# Fitting a nanobody to thioredoxin

Our target is a thioredoxin from Eubacteriales, a member of the family of small proteins known for thiol-disulfide exchange. The site we are looking at combines a helical stretch with the loops beside it, and our binder is a nanobody of 120 residues.

Here is the target: MLTELTNQNYNEVFSTEKPLVVEFYSPTCTHCKRTEAGLNEVAEEQGENVVIAKCDITANPALAQQYDVTQLPTLLFIKNGDIREKLVGFTHKLIIAENIKKLV

And here is the starting nanobody: QVQLQESGGGSVQAGGSLRLSCVASGSISSLLSMDWYRQAPGKQRELVAGILSDGRTYYGDFVKGRFTISRDNAKNTVYLQMDSLKPEDTAVYYCAALSYRSDWFLEFYWGHGTQVTVSS

This is the structural model for those sequences.
């Protein structure tokens, strides 16, 4: 189950010591829906080893601005508060899993 | 292309009020939000207030009910009513816009900023 990231819980979510993946999306974005399907599969496979969150930019445009999200979907791969990788556009679940491994 | 023009900045004594305006022009039909940010010397830029295309508003934590954002769609103008001003509100205030042009393209636009100075 993906965590919904908002302005209200942002600091809590980013404080994790686990690998963190954040998807920036919108409800009407078709490529986002495809990427989210892969994210859900990775979340089931990885369990509690990774935090996977998603952020609706139509409800949280300030977060999109903060991370300079110019295309959807955008995935951020984060460890200890540091952005280690930023992937733009549809991302297959195998590539998501590969990038999570780099965070361990 | 979106152009943003701020106005209404100036100097005021603590406890006073100012109203900032931001006029948007150009390709504005696809704007998702218009926002106000501020930056004081030596500090990071921070969100003050924003208004979404559907009318929902949001505010930075420090605002605590002192500022109100509003919009006049006929004039493509967003206002920031700033009441009960404090010296710590002194900053350059920037208008910003986010354009949601398609399923996957976003564009960010910034105004040039307007100075607000609050004296004690």
């Amino acid at each position: 189950m993906l965590t919904e990231l908002t302005n209200q819980n942002y600091n809590e979510v980013f404080s994790t010591e686990k690998p963190l993946v954040v998807e920036f999306y919108s409800p009407t974005c078709t490529h986002c829906k495809r990427t989210e399907a892969g994210l859900n599969e990775v979340a089931e496979e990885q369990g509690e080893n990774v935090v996977i969150a998603k952020c609706d930019i139509t409800a949280n445009p300030a977060l999109a601005q903060q991370y300079d999200v110019t295309q959807l979907p955008t995935l951020l791969f984060i460890k200890n508060g540091d952005i280690r990788e930023k992937l733009v556009g549809f991302t297959h679940k195998l590539i998501i899993a590969e990038n999570i491994k780099k965070l361990v | 292309q979106v152009q943003l023009q701020e106005s209404g900045g100036g100097s005021v004594q603590a406890g006073g009020s100012l109203r900032l305006s931001c006029v948007a022009s150009g390709s504005i039909s696809s704007l998702l939000s218009m926002d106000w940010y501020r930056q004081a010397p030596g500090k990071q830029r921070e969100l003050v207030a924003g208004i979404l295309s559907d009318g929902r508003t949001y505010y930075g934590d420090f605002v605590k009910g002192r500022f109100t954002i509003s919009r006049d769609n006929a004039k493509n103008t967003v206002y920031l009513q700033m009441d009960s001003l404090k010296p710590e509100d002194t900053a350059v205030y920037y208008c910003a816009a986010l354009s949601y042009r398609s399923d996957w393209f976003l564009e960010f636009y910034w105004g040039h900023g307007t100075q607000v100075t609050v004296s004690s």

Numbering runs sequentially along each chain and follows no antibody scheme. On the target, the helical part of the site includes P61, A62, A64 and Q65, while the loops contribute S26, I57 to A59, and D68 to L72.

Every structure and outcome you will meet is computed, and none is measured. At each step, a script edits the best nanobody so far, the incumbent, and we compare the result with it.

## 1. Y100W

We begin in CDR3 with Y100W, which is predicted to strengthen binding. The tyrosine touches the target's S26 and forms a hydrogen bond with it. Tryptophan gives up that bond, keeps the contact, and reaches the target's I57 and L72 as well. Covering those hydrophobic side chains with a broader ring is apparently worth more than the hydrogen bond. This variant becomes the incumbent.

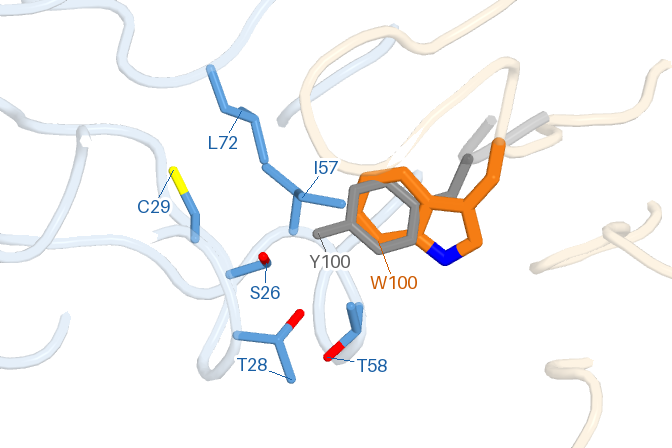
Y100W beside the target's S26, I57 and L72, with the old side chain in gray, the new one in orange and target residues in blue. Here and below, any dashes link polar atoms that lie close in one sampled model; some don't hold up in repeat predictions, and the text doesn't count them.

## 2. L52Q

In CDR2, L52Q is expected to reduce affinity sharply. Leucine rests against the target's P61, and with glutamine there is no reliable model of the complex. A proline ring offers a nonpolar surface and no hydrogen-bond donor, so an amide is probably a poor partner. We keep the leucine.

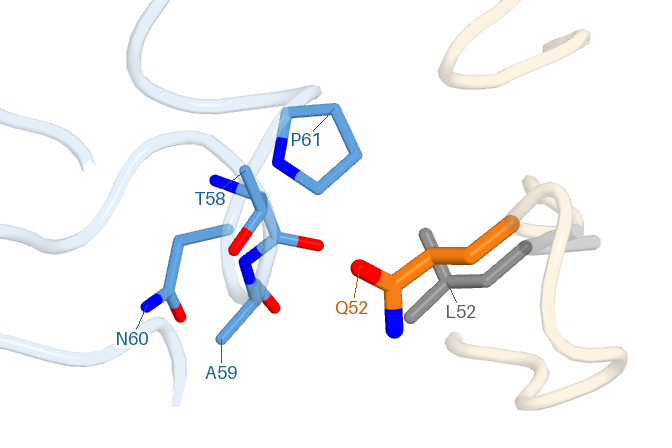
L52Q near the target's T58, A59, N60 and P61.

## 3. W100D

Back in CDR3, W100D is predicted to weaken binding greatly. The tryptophan spans the target's S26, I57 and L72, whereas the aspartate variant cannot be placed with confidence. We have likely uncovered a hydrophobic patch and put a charge beside it. Tryptophan stays.

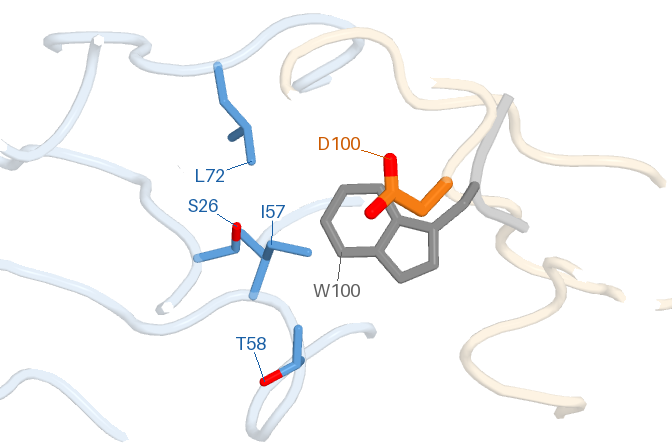
W100D with the target's S26, I57, T58 and L72.

## 4. Y58V

Next comes Y58V in CDR2, and it is expected to reduce affinity by a wide margin. The tyrosine lies against the target's P61, and with valine the binding arrangement becomes uncertain. Aromatic rings stack well on proline, and valine, although hydrophobic, may simply be too short to substitute. The incumbent stands.

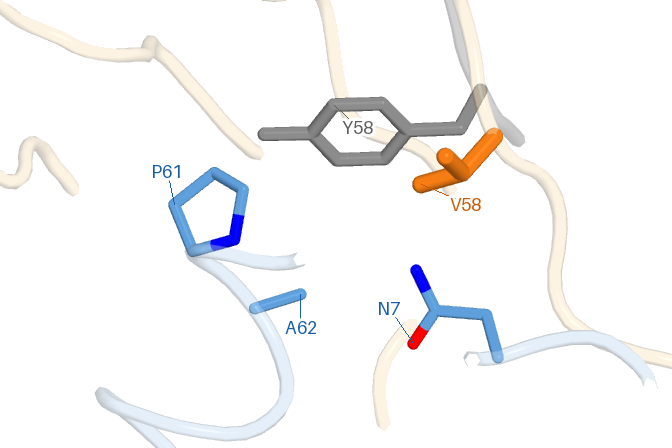
Y58V near the target's N7, P61 and A62.

## 5. L32F and L106Q

Together, L32F in CDR1 and L106Q in CDR3 are predicted to weaken binding severely. In the incumbent, L32 touches the target's T58, while L106 nestles against its I57, T70 and L72 and makes a backbone hydrogen bond to T70. The variant yields no dependable complex. Phenylalanine could be too bulky, or glutamine too polar, and we cannot separate the two. Neither is kept.

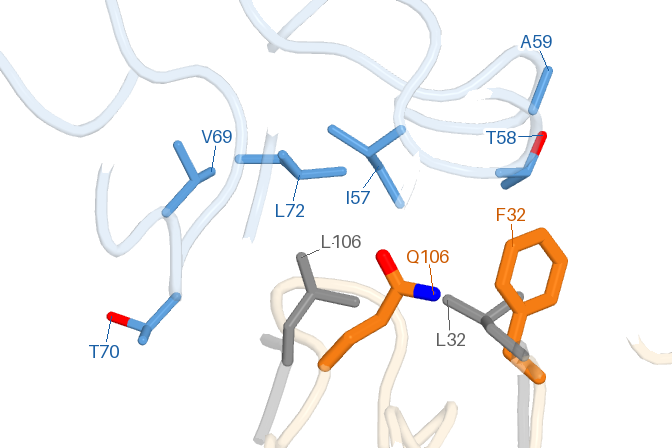
L106Q and L32F laid onto the earlier design's pose, near the target's I57, T58, V69, T70 and L72.

## 6. F108M

With F108M, in CDR3, the edit is expected to reduce affinity substantially. Phenylalanine bridges the target's helix, at A64 and Q65, and the following loop, at D68 and T70. Methionine leaves the docking unresolved. It is nonpolar too, so the flat, rigid shape of the ring seems to matter. We retain F108.

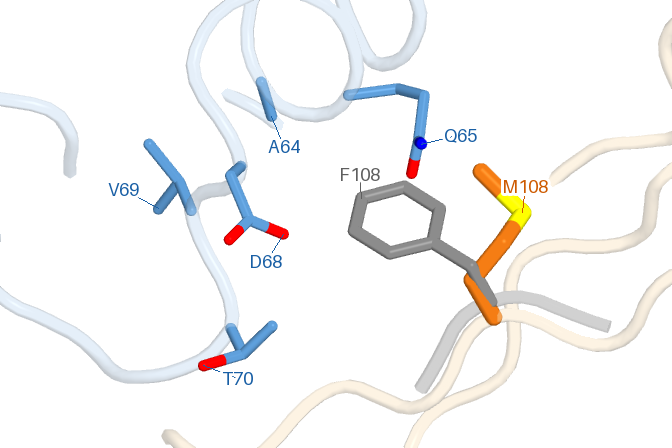
F108M among the target's A64, Q65, D68, V69 and T70.

## 7. L98T

L98T, also in CDR3, is predicted to strengthen binding. Leucine and threonine both touch the target's P61, but elsewhere the nanobody's F108 picks up the target's V69. Perhaps the smaller side chain lets the loop settle more closely, though the contacts alone do not establish that. We carry T98 forward.

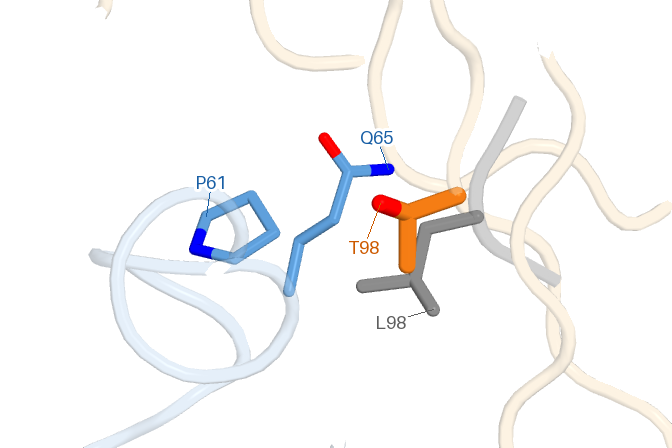
L98T beside the target's P61 and Q65.

## 8. W104D and L106I

Now take two CDR3 edits, W104D and L106I, a pair expected to enhance affinity. Aspartate preserves both the tryptophan's contact with the target's C29 and its backbone hydrogen bond to L72. Isoleucine keeps the leucine's contacts with the target's I57 and T70, including the backbone bond, and adds V69.

Notice that these main-chain bonds need no particular side chain, which may explain why position 104 can spare its large ring. We cannot credit either edit alone, and both enter the incumbent.

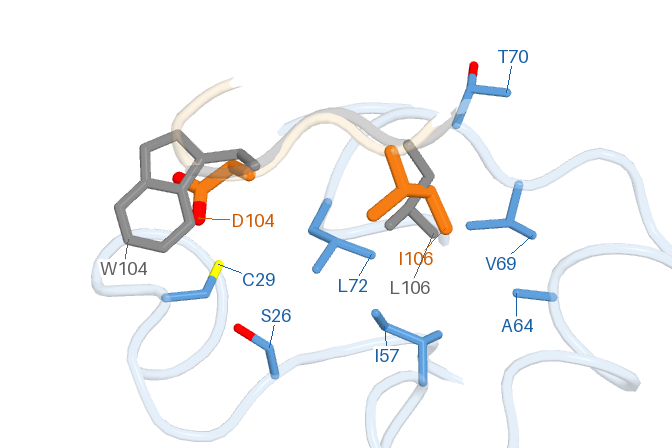
W104D and L106I with the target's C29, I57, V69, T70 and L72.

## 9. I106T

I106T, at the same CDR3 position, is predicted to weaken binding drastically. Isoleucine fits against the target's I57, V69 and T70, but threonine gives no convincing complex. Both branch at the beta carbon, so branching is not enough. This spot probably needs the larger, wholly nonpolar surface that leucine and isoleucine share. I106 remains.

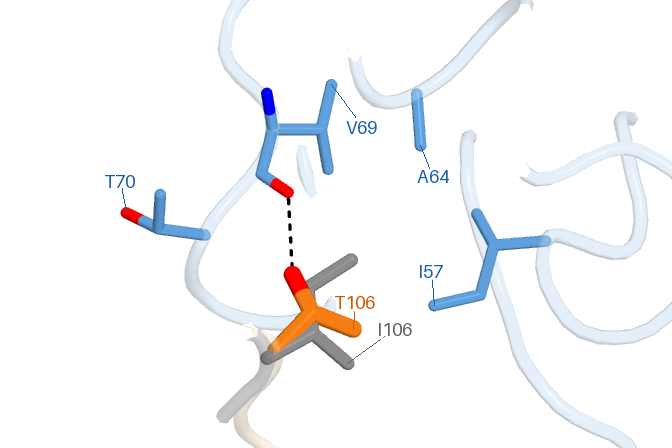
I106T facing the target's I57, A64, V69 and T70.

## 10. S33G and F105R

Combining S33G in CDR1 with F105R in CDR3 is expected to reduce affinity. Glycine loses the serine's steady contact with the target's P61. Arginine touches the target's Q71, as phenylalanine does, and adds a hydrogen bond to it. Meanwhile, the nanobody's Y58 gains the target's N7 and A62, and its D104 lets go of C29.

A gap beside the proline, or a looser CDR1, might outweigh the new bond, but neither edit is isolated here. We set both aside.

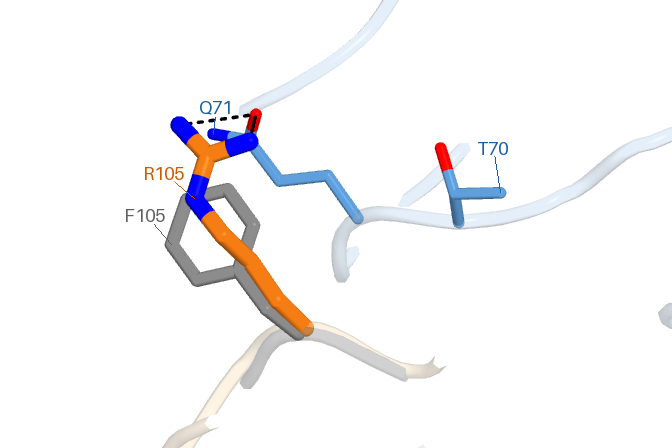
F105R beside the target's T70 and Q71.

## 11. W100D and F105R

The CDR3 pair W100D and F105R is predicted to weaken binding markedly. Where tryptophan covers the target's S26, I57, T58 and L72, aspartate only grazes T58. Arginine merely brushes the target's T70 and Q71, with no hydrogen bond, although the nanobody's I106 gains L72. Since W100D alone fares badly in step 3, it is the likelier cause. The incumbent is unchanged.

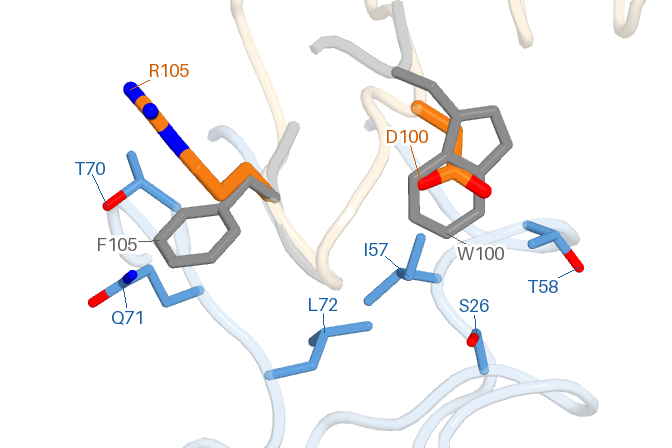
W100D and F105R with the target's S26, I57, T58, T70, Q71 and L72.

## 12. F108S

We return to CDR3 position 108 with F108S, expected to reduce affinity steeply. The ring contacts the target's A64, Q65, V69 and T70, and serine holds on to Q65 alone. Such a small side chain presumably cannot bridge helix and loop. Phenylalanine stays.

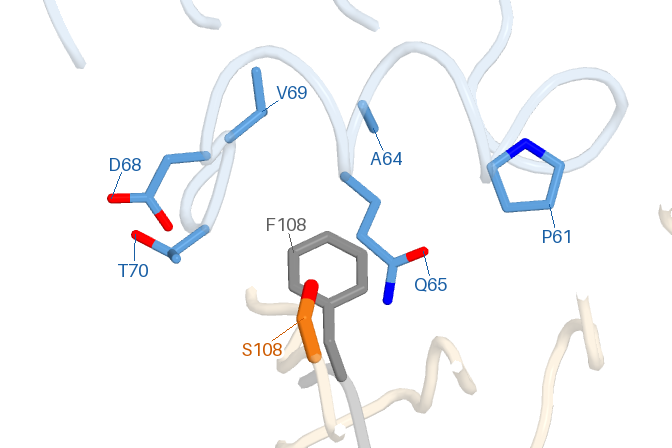
F108S near the target's A64, Q65, V69 and T70.

## 13. L32Y and D104Y

Two tyrosines, L32Y in CDR1 and D104Y in CDR3, are predicted to weaken binding considerably. Before the edits, L32 meets the target's T58, and D104 touches its C29 and bonds to the backbone of L72. Afterward, no trustworthy arrangement emerges.

Position 104 has already accommodated tryptophan, so suspicion falls on a ring at 32. However, both aromatics tried at 32 come with a second edit, and the case stays open. We discard the pair.

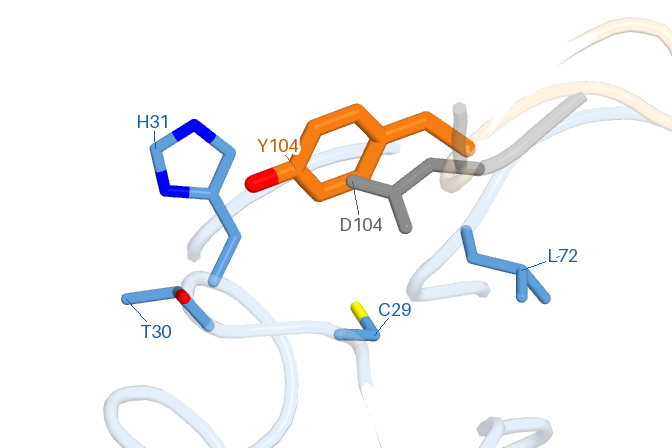
D104Y near the target's C29, T30, H31 and L72.

## 14. L52G and I106E

What about L52G in CDR2 with I106E in CDR3? These are expected to reduce affinity heavily. L52 lies against the target's A59 and P61, and I106 against its I57, V69 and T70, while the variant has no well-defined position on the target. Glycine strips away one nonpolar side chain and glutamate brings charge to a hydrophobic spot, so either could be responsible. Both are dropped.

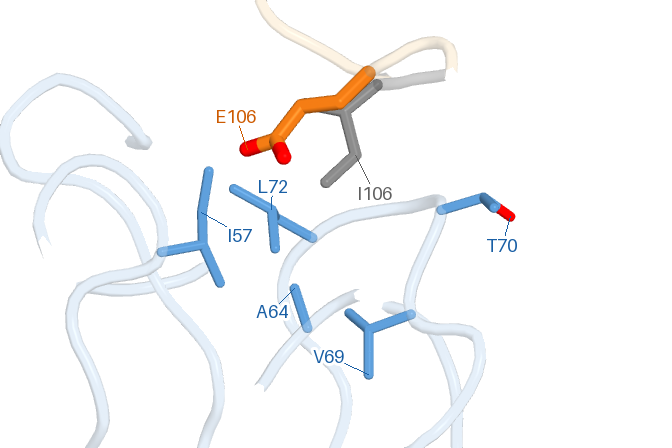
I106E laid onto the earlier design's pose, facing the target's I57, A64, V69, T70 and L72.

## 15. F105A

F105A, in CDR3, is predicted to leave binding about the same. Phenylalanine leans on the target's Q71, and alanine only skims T70 and Q71. Losing a whole ring costs little, which suggests that this contact bears little load. With no clear gain, the incumbent keeps F105.

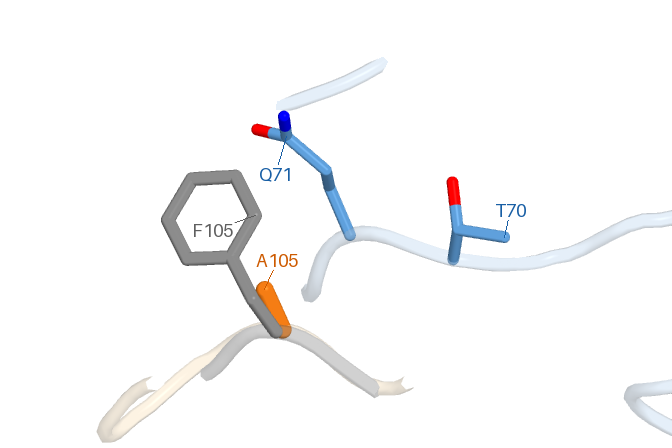
F105A beside the target's T70 and Q71.

## 16. F108Y

F108Y adds a single hydroxyl in CDR3, and it is predicted to weaken binding by a large amount. Tyrosine forms hydrogen bonds to the backbone of the target's A64 and V69 and still touches Q65, V69 and T70, but it loses the close packing with A64. The nanobody's I106 trades the target's V69 for L72, and its D104 loses C29.

Making room for the hydroxyl may shift the loop, at a cost the new bonds do not repay. We keep phenylalanine.

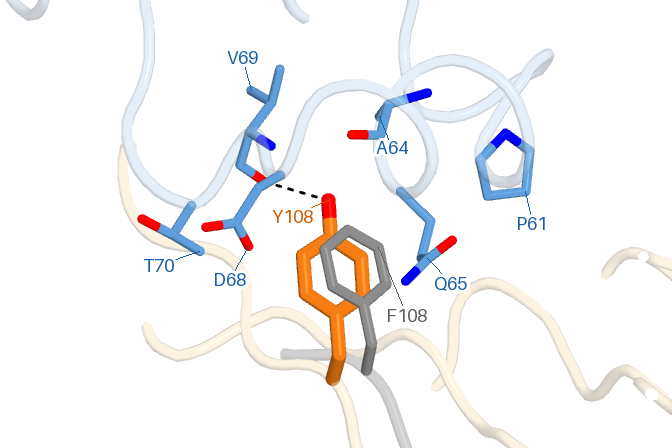
F108Y among the target's A64, Q65, V69 and T70.

## 17. L32I and F105R

L32I in CDR1, together with F105R in CDR3, is expected to enhance affinity. Isoleucine keeps the leucine's contact with the target's T58 and extends to P61. Arginine stays against the target's Q71 and adds a hydrogen bond, while the nanobody's D104 loses C29.

Compare step 10, where the same arginine bond accompanies a lost contact with the proline. CDR1's hold on that proline may be the difference, though neither edit is tested alone. This pair gives us the new incumbent.

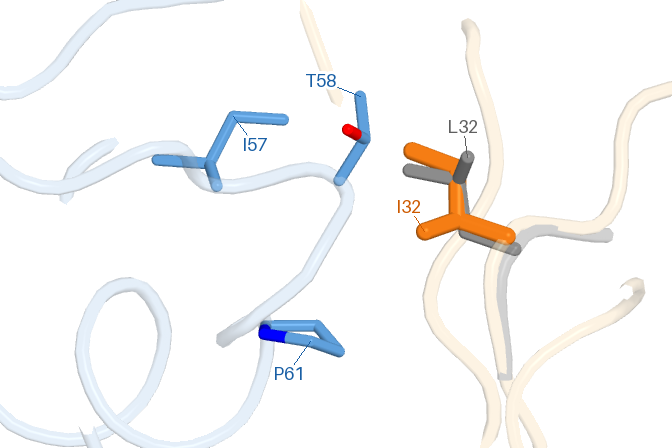
L32I beside the target's I57, T58 and P61.

## What this target wants

The best design overall carries L32I, L98T, Y100W, W104D, F105R and L106I. It is predicted to bind far more strongly than the starting nanobody, and its interface is modelled with confidence.

Here is its sequence: QVQLQESGGGSVQAGGSLRLSCVASGSISSLISMDWYRQAPGKQRELVAGILSDGRTYYGDFVKGRFTISRDNAKNTVYLQMDSLKPEDTAVYYCAATSWRSDDRIEFYWGHGTQVTVSS

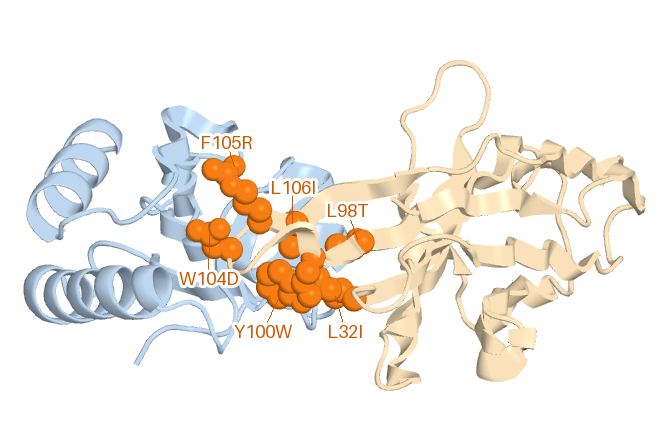
The whole final complex, with the target in pale blue, the nanobody in pale orange and the side chains that differ from the start as orange spheres.

The predictions favor three CDR3 anchors. Position 100 wants a broad aromatic, with tryptophan covering the target's S26, I57, T58 and L72. Position 106 wants an aliphatic side chain such as isoleucine against the target's I57, V69 and T70. Position 108 wants phenylalanine between helix and loop, where methionine, serine and even tyrosine fall well short.

Around the target's P61, the predictions favor close cover from the nanobody's I32, S33, L52 and T98. They also favor keeping Y58, although it is not among the final model's steady contacts. Positions 104 and 105 look more tolerant and can carry charge, with the main chain of 104 bonding to the target's L72, just as that of 106 bonds to T70.

So the computed results argue against polar or charged replacements at 52, 100 and 106, and against shrinking 58. More tentatively, they discourage aromatics at 32 and glycine at 33. Above all, they favor snug nonpolar packing, and a new hydrogen bond is no reason to give that up.